# A nanobody interface on the DUF4430 protein of Absicoccus

A loop rich in glycine and serine offers a binder little to bury, so recognition must draw on hydrogen bonds to its backbone and small polar groups, and on whatever larger side chains lie nearby. This is the problem posed by the target, a DUF4430 domain-containing protein from Absicoccus, where such a loop adjoins strands bearing aromatic residues. The binder is a 125-residue nanobody. All structures and binding outcomes here are predicted by computation, and none is measured.

Target sequence, possibly a single domain: MLNAKAESTAYKVITQDDIDVQTATVTNNGITIKLWKSGHVVNANIRQSGTVSKSGYNSGLATIPEGFRPIEQQLIYYTGIAGSSANGNGKWYIDTDGSVGDFSNTTGSIERNASATWITN

Starting nanobody: DVQLVESGGGLVNPGGSLRLSCAASGRTSSIQAVGWFRQAPGKEREFVVAIIRGGLTDDAVSLEGRFTISRDNAKNTVYLQINSLRPEDTAVYYCASIVHTGLYNTRDPEDYDYWGQGTLVTVSS

Numbering is sequential along each chain and follows no antibody scheme. Initially, the binder's CDR3 lies along the target loop from Lys54 to Ser59, while CDR2 meets target Tyr57, Gln73, Leu75 and Tyr93. Each variant is made from, and compared with, the best design so far, called the reference. All swaps are in the binder.

## CDR3 along the loop and CDR2 beside it

Y104F with N105Y is evaluated for its effect on binding, and the prediction is strongly unfavorable. In the reference, binder Tyr104 hydrogen-bonds to target Ser59, and binder Asn105 to target Asn58 and the Ser55 backbone. The variant cannot be placed reliably, perhaps because it loses a hydroxyl and trades a compact amide for a bulky ring.

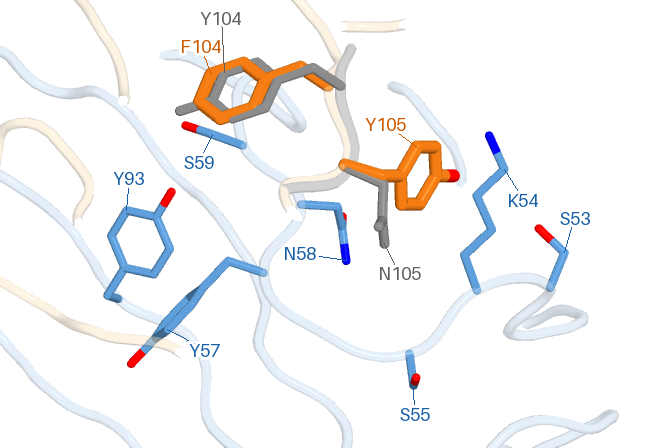
Y104F and N105Y near target Lys54, Ser55, Asn58 and Ser59, with old side chains gray, new ones orange and target residues blue. Here and below, any dashes link polar atoms that lie close in one sampled model; the text goes by what most predictions agree on, which may be fewer bonds.

When L56S and R107L are introduced, the modelled complex is much weaker. Binder Leu56 normally nestles among target Tyr57, Gln73, Leu75 and Tyr93, while binder Arg107 hydrogen-bonds to target Ser55. Serine offers little nonpolar surface and leucine no side-chain donor, which may explain why no dependable arrangement emerges.

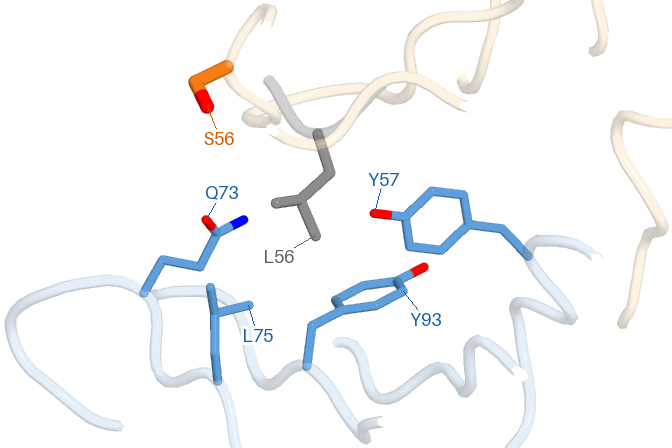
L56S beside target Tyr57, Gln73, Leu75 and Tyr93, with the variant superposed on the reference pose.

For L56P, L103A, Y104L and N105S, the computed verdict is a large loss. Binder Leu103 had rested against target Asn29 and Leu61, and the other positions supplied CDR2 packing and CDR3 hydrogen bonds. With all four altered and the docking uncertain, no single cause can be identified.

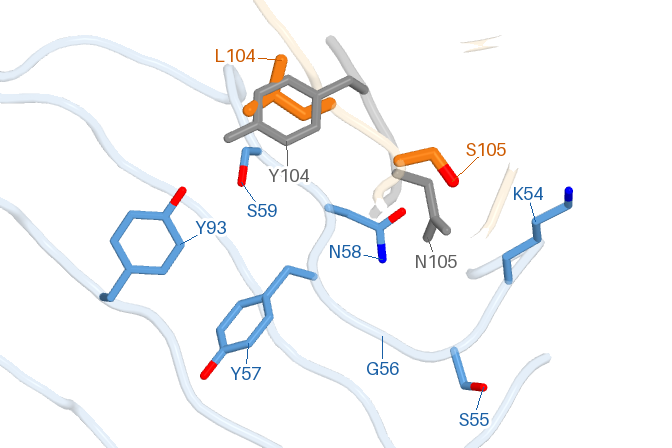
Y104L and N105S near target Ser55, Asn58 and Ser59, overlaid on the reference pose.

## The Tyr93 surface and the Ser59 end of the loop

Adding I52V and T101K is expected to weaken binding. Binder Ile52 lies against target Tyr93, whereas the shorter valine only grazes target Ser59. Lysine at 101, previously without a steady contact, merely brushes target Gly60. Binder Thr106 also loses a hydrogen bond to the target Tyr57 backbone, so the cost may extend beyond the swapped residues.

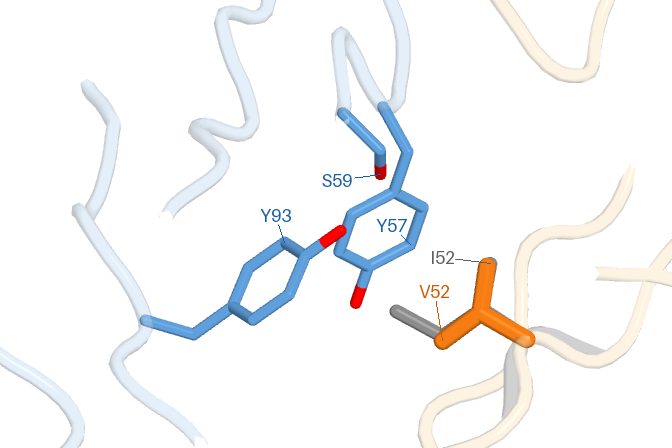
I52V among target Tyr57, Ser59 and Tyr93.

The prediction for R53H, L56V, L103H and Y104H is strongly unfavorable. Binder Arg53 had only a marginal contact with target Asp97, but both leucines and Tyr104 were well engaged. Reduced nonpolar packing is a plausible cause, although the model is too uncertain to show the new contacts.

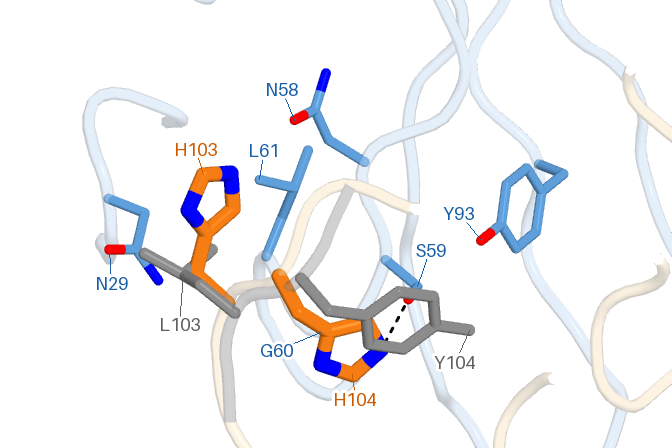
L103H and Y104H near target Asn29, Ser59, Gly60 and Leu61.

With G54R, Y104F, T106V and R107Q, the complex is predicted to be far weaker and has no settled geometry. Binder Gly54 had bonded through its backbone to target Gln73, where arginine adds considerable bulk. Valine lacks the hydroxyl that binder Thr106 offers the target Tyr57 backbone, and the other swaps alter partners of target Ser59 and Ser55. Any of these could contribute.

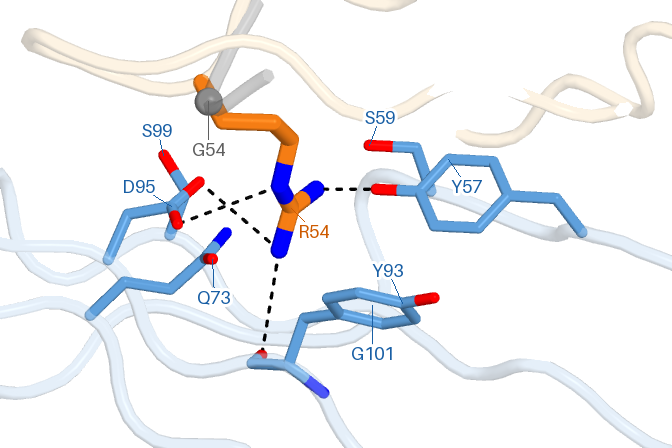
G54R near target Tyr57, Gln73, Tyr93 and Asp95.

The computed verdict on L56M with Y104F is a loss. Methionine retains leucine's contacts with target Tyr57 and Leu75 but not with Gln73 or Tyr93. Phenylalanine keeps the backbone pairing and packing with target Ser59 while losing the other hydrogen bond to it. Binder Thr57 and Thr106 each also give up a bond to target Tyr57, suggesting that even conservative swaps can loosen the fit.

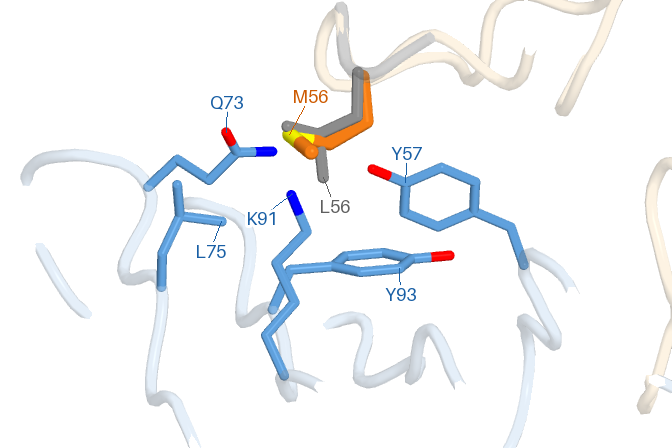
L56M beside target Tyr57, Gln73, Leu75 and Tyr93.

Introducing I52F and D58E should, by prediction, make binding much weaker. Both enlarge side chains already touching target aromatics: binder Ile52 against Tyr93, and binder Asp58 against Tyr57. Crowding is possible, but no trustworthy placement is available to confirm it.

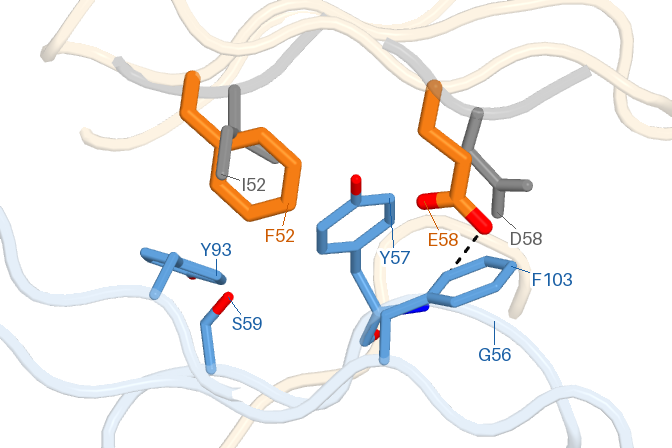
I52F and D58E near target Tyr57, Tyr93 and Phe103.

## The Lys54 end of the loop and the flanks of Tyr57

R53H with D108H receives an unfavorable prediction. Position 53 stays at the fringe of target Asp97, while histidine at 108 scarcely reaches target Lys54, which aspartate had lain against. Binder Asn105 gains a bond to the target Tyr57 backbone, but Thr106 loses one there along with its packing, and Tyr104 loses one to target Ser59. Removing a negative charge beside the lysine may contribute.

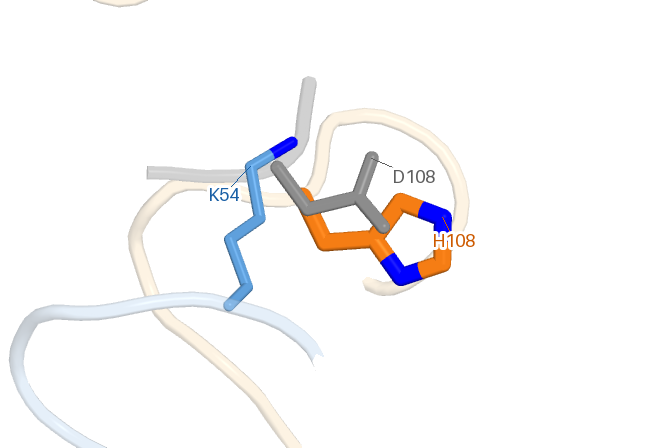
D108H beside target Lys54.

When L56M and L103I are combined, the modelled complex is much weaker and cannot be positioned with confidence. The earlier L56M variant still docked, so isoleucine's branching near the backbone may disturb the spot where binder Leu103 met target Asn29 and Leu61. That variant also carried Y104F, however, so the comparison is imperfect.

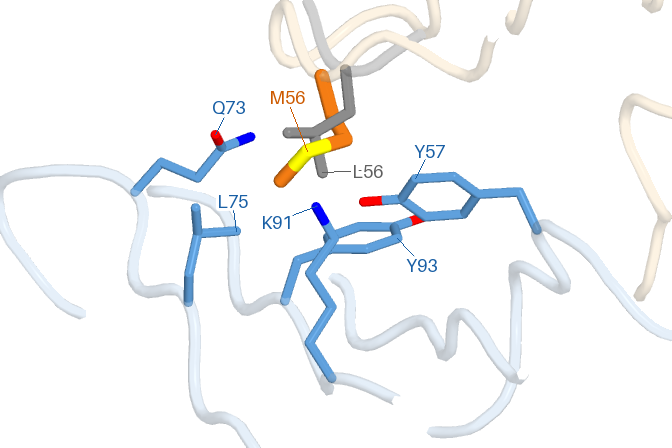
L56M near target Tyr57, Leu75, Lys91 and Tyr93.

For T106S with R107K, the predicted result is a loss. Serine still touches target Tyr57 but without threonine's hydrogen bonds, and lysine keeps none of arginine's steady contacts with target Ser55 and Gly56. The binder shifts: its Arg53 forms salt bridges with target Asp95 and Asp97, its Ile52 moves from Tyr93 to Tyr57, and its Gly54 and Leu56 release Gln73 and Tyr57, respectively. The new ion pairs apparently do not compensate.

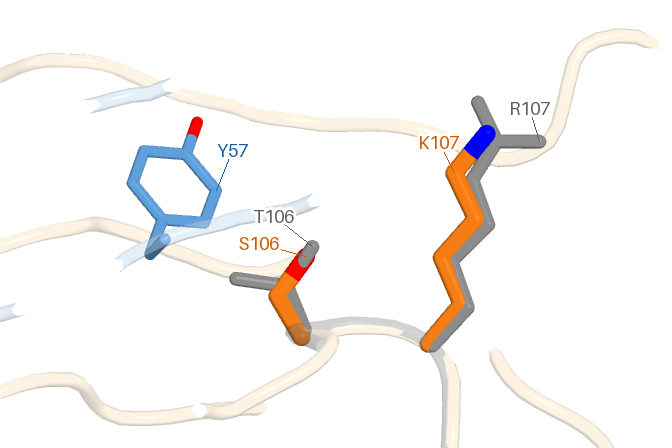
T106S and R107K with target Tyr57, the reference binder superposed on the new pose.

Adding D58L, N105D, T106I and R107D is expected to weaken binding greatly. Binder residues 105 to 107 lose the side-chain donors that served target Ser55, Tyr57 and Asn58, and the contact of binder Asp58 with Tyr57 changes character. Two new carboxylates near binder Asp108 may also repel one another. No reliable complex results.

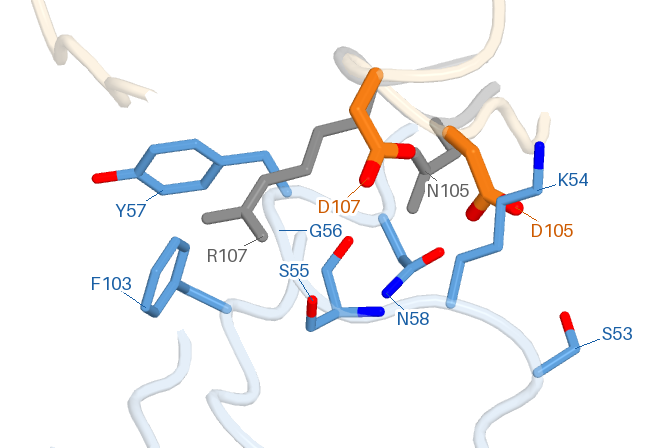
N105D and R107D near target Lys54, Ser55 and Asn58, laid over the reference pose.

L56I with D58W is predicted to be strongly unfavorable. Both original residues touch target Tyr57, and the swaps place a differently branched chain and a large indole there. The docking is indeterminate, so poor shape matching remains a conjecture.

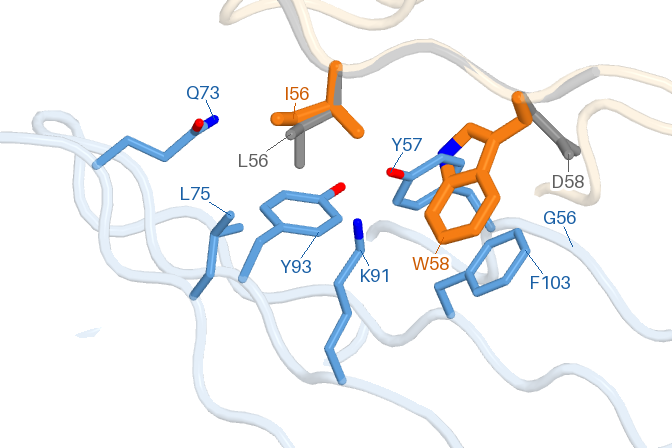
L56I and D58W near target Tyr57, Tyr93 and Phe103, superposed on the reference pose.

With R53N and R107M, the computed complex is weaker. Asparagine exchanges a faint contact with target Asp97 for faint ones with Gln73 and Asp95. Methionine, lacking arginine's guanidinium, makes no lasting contact in place of those with target Ser55 and Gly56. Binder Thr57 and Thr106 each lose a bond to target Tyr57, and Tyr104 one to Ser59, consistent with arginine helping to seat CDR3.

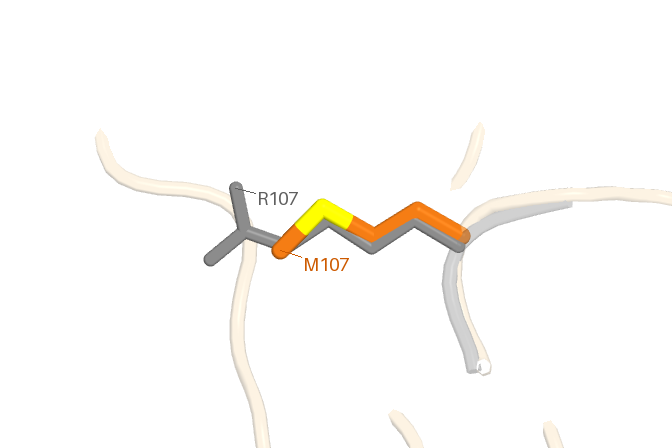
R107M with the reference binder laid onto the new pose, where no target residue is near enough to draw.

## Both binder loops around Tyr57

The predicted verdict on L103G with T106S is a gain. Glycine gives up leucine's contacts with target Asn29 and Leu61 and only skims Ser59. Serine preserves threonine's packing and both hydrogen bonds with target Tyr57, so their earlier loss alongside R107K was not inevitable with serine. Binder Ile52 and Tyr104 now also lean on Tyr57, and binder Asp58 moves from it to target Phe103. Binder Leu56 loses target Gln73, and binder Thr57 its bond to Tyr57. Smaller side chains may let CDR3 settle differently, though neither swap can be credited alone. Both carry forward in the new reference.

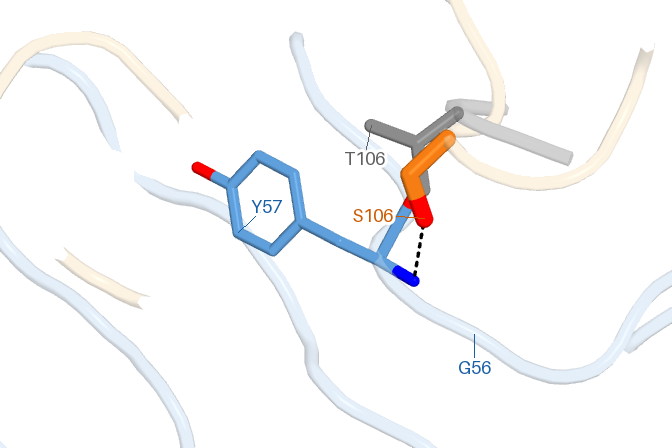
T106S beside target Gly56 and Tyr57.

Adding L56A and D58F to this reference should make modelled binding much weaker. Alanine removes most of the side chain that lay against target Tyr57 and Tyr93, while phenylalanine adds bulk where aspartate met target Phe103. No credible pose is found, so the extra ring apparently cannot make up for the leucine, and may itself interfere.

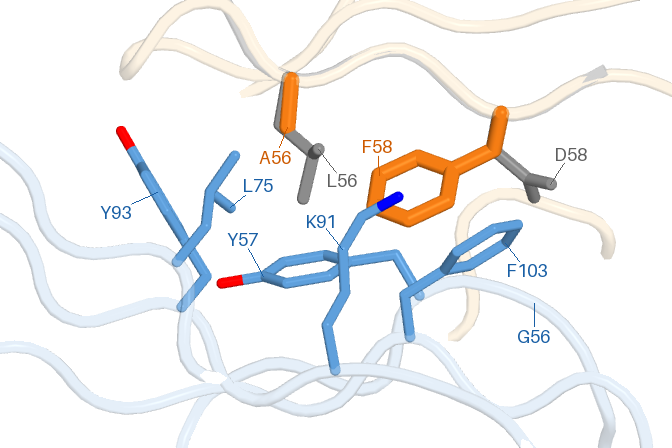
L56A and D58F near target Tyr57, Tyr93 and Phe103, overlaid on the reference pose.

V34M, G54N, H100R and D108E are evaluated together, and the prediction is favorable. Asparagine keeps glycine's backbone bond to target Gln73, adds a hydrogen bond to target Tyr57, and rests on target Tyr93, which binder Ile52 releases. Glutamate touches target Lys54 without the salt bridge that aspartate makes in the current reference. Binder Arg107 gains a bond to the target's Asn105. Positions 34 and 100 have no steady target contact before or after. The asparagine offers the most visible explanation, but its effect is not isolated. All four swaps are retained.

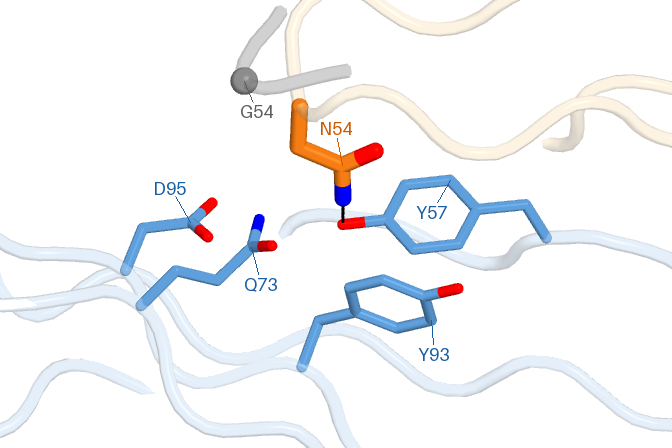
G54N among target Tyr57, Gln73, Tyr93 and Asp95.

## The interface as a whole

The best design carries V34M, G54N, H100R, L103G, T106S and D108E. It is predicted to bind far better than the starting nanobody, with a confidently modelled interface.

Final sequence: DVQLVESGGGLVNPGGSLRLSCAASGRTSSIQAMGWFRQAPGKEREFVVAIIRNGLTDDAVSLEGRFTISRDNAKNTVYLQINSLRPEDTAVYYCASIVRTGGYNSREPEDYDYWGQGTLVTVSS

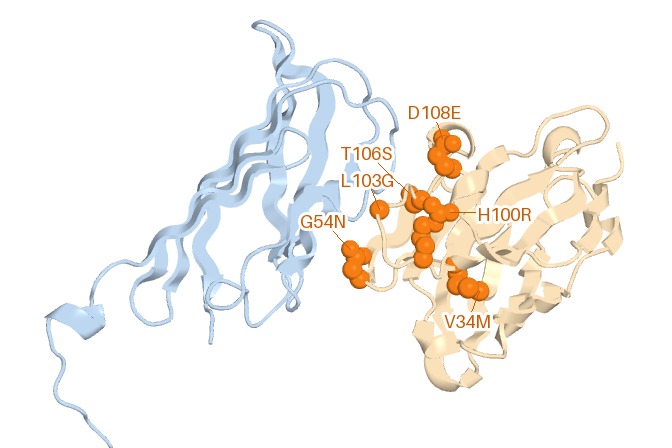
The final complex, with the target pale blue, the binder pale orange, and side chains that differ from the start as orange spheres.

Because every variant combines swaps, preferences at individual positions are inferences. The predictions favor surrounding target Tyr57 with both binder loops. In CDR2, this means isoleucine at 52, a compact amide at 54 that bonds to the tyrosine, and leucine at 56 against target Tyr57, Tyr93 and Phe103. A small aspartate at 58 also meets that phenylalanine.

In CDR3, the predictions favor polar groups matched to the target loop: tyrosine at 104 pairing its backbone with Ser59, asparagine at 105 bonding to Ser55 and Asn58, a small hydroxyl side chain at 106 for the Tyr57 backbone, arginine at 107 for Ser55, and an acidic residue at 108 beside Lys54. Glycine at 103 suits this arrangement, and the contacts with target Asn29 and Leu61 appear dispensable.

The predictions disfavor combinations that replace binder Leu56, enlarge positions 52 or 58, or remove hydrogen-bond donors from 104 to 107. Similar chemistry is no guarantee, since variants with isoleucine at 56 or lysine at 107 also fare worse.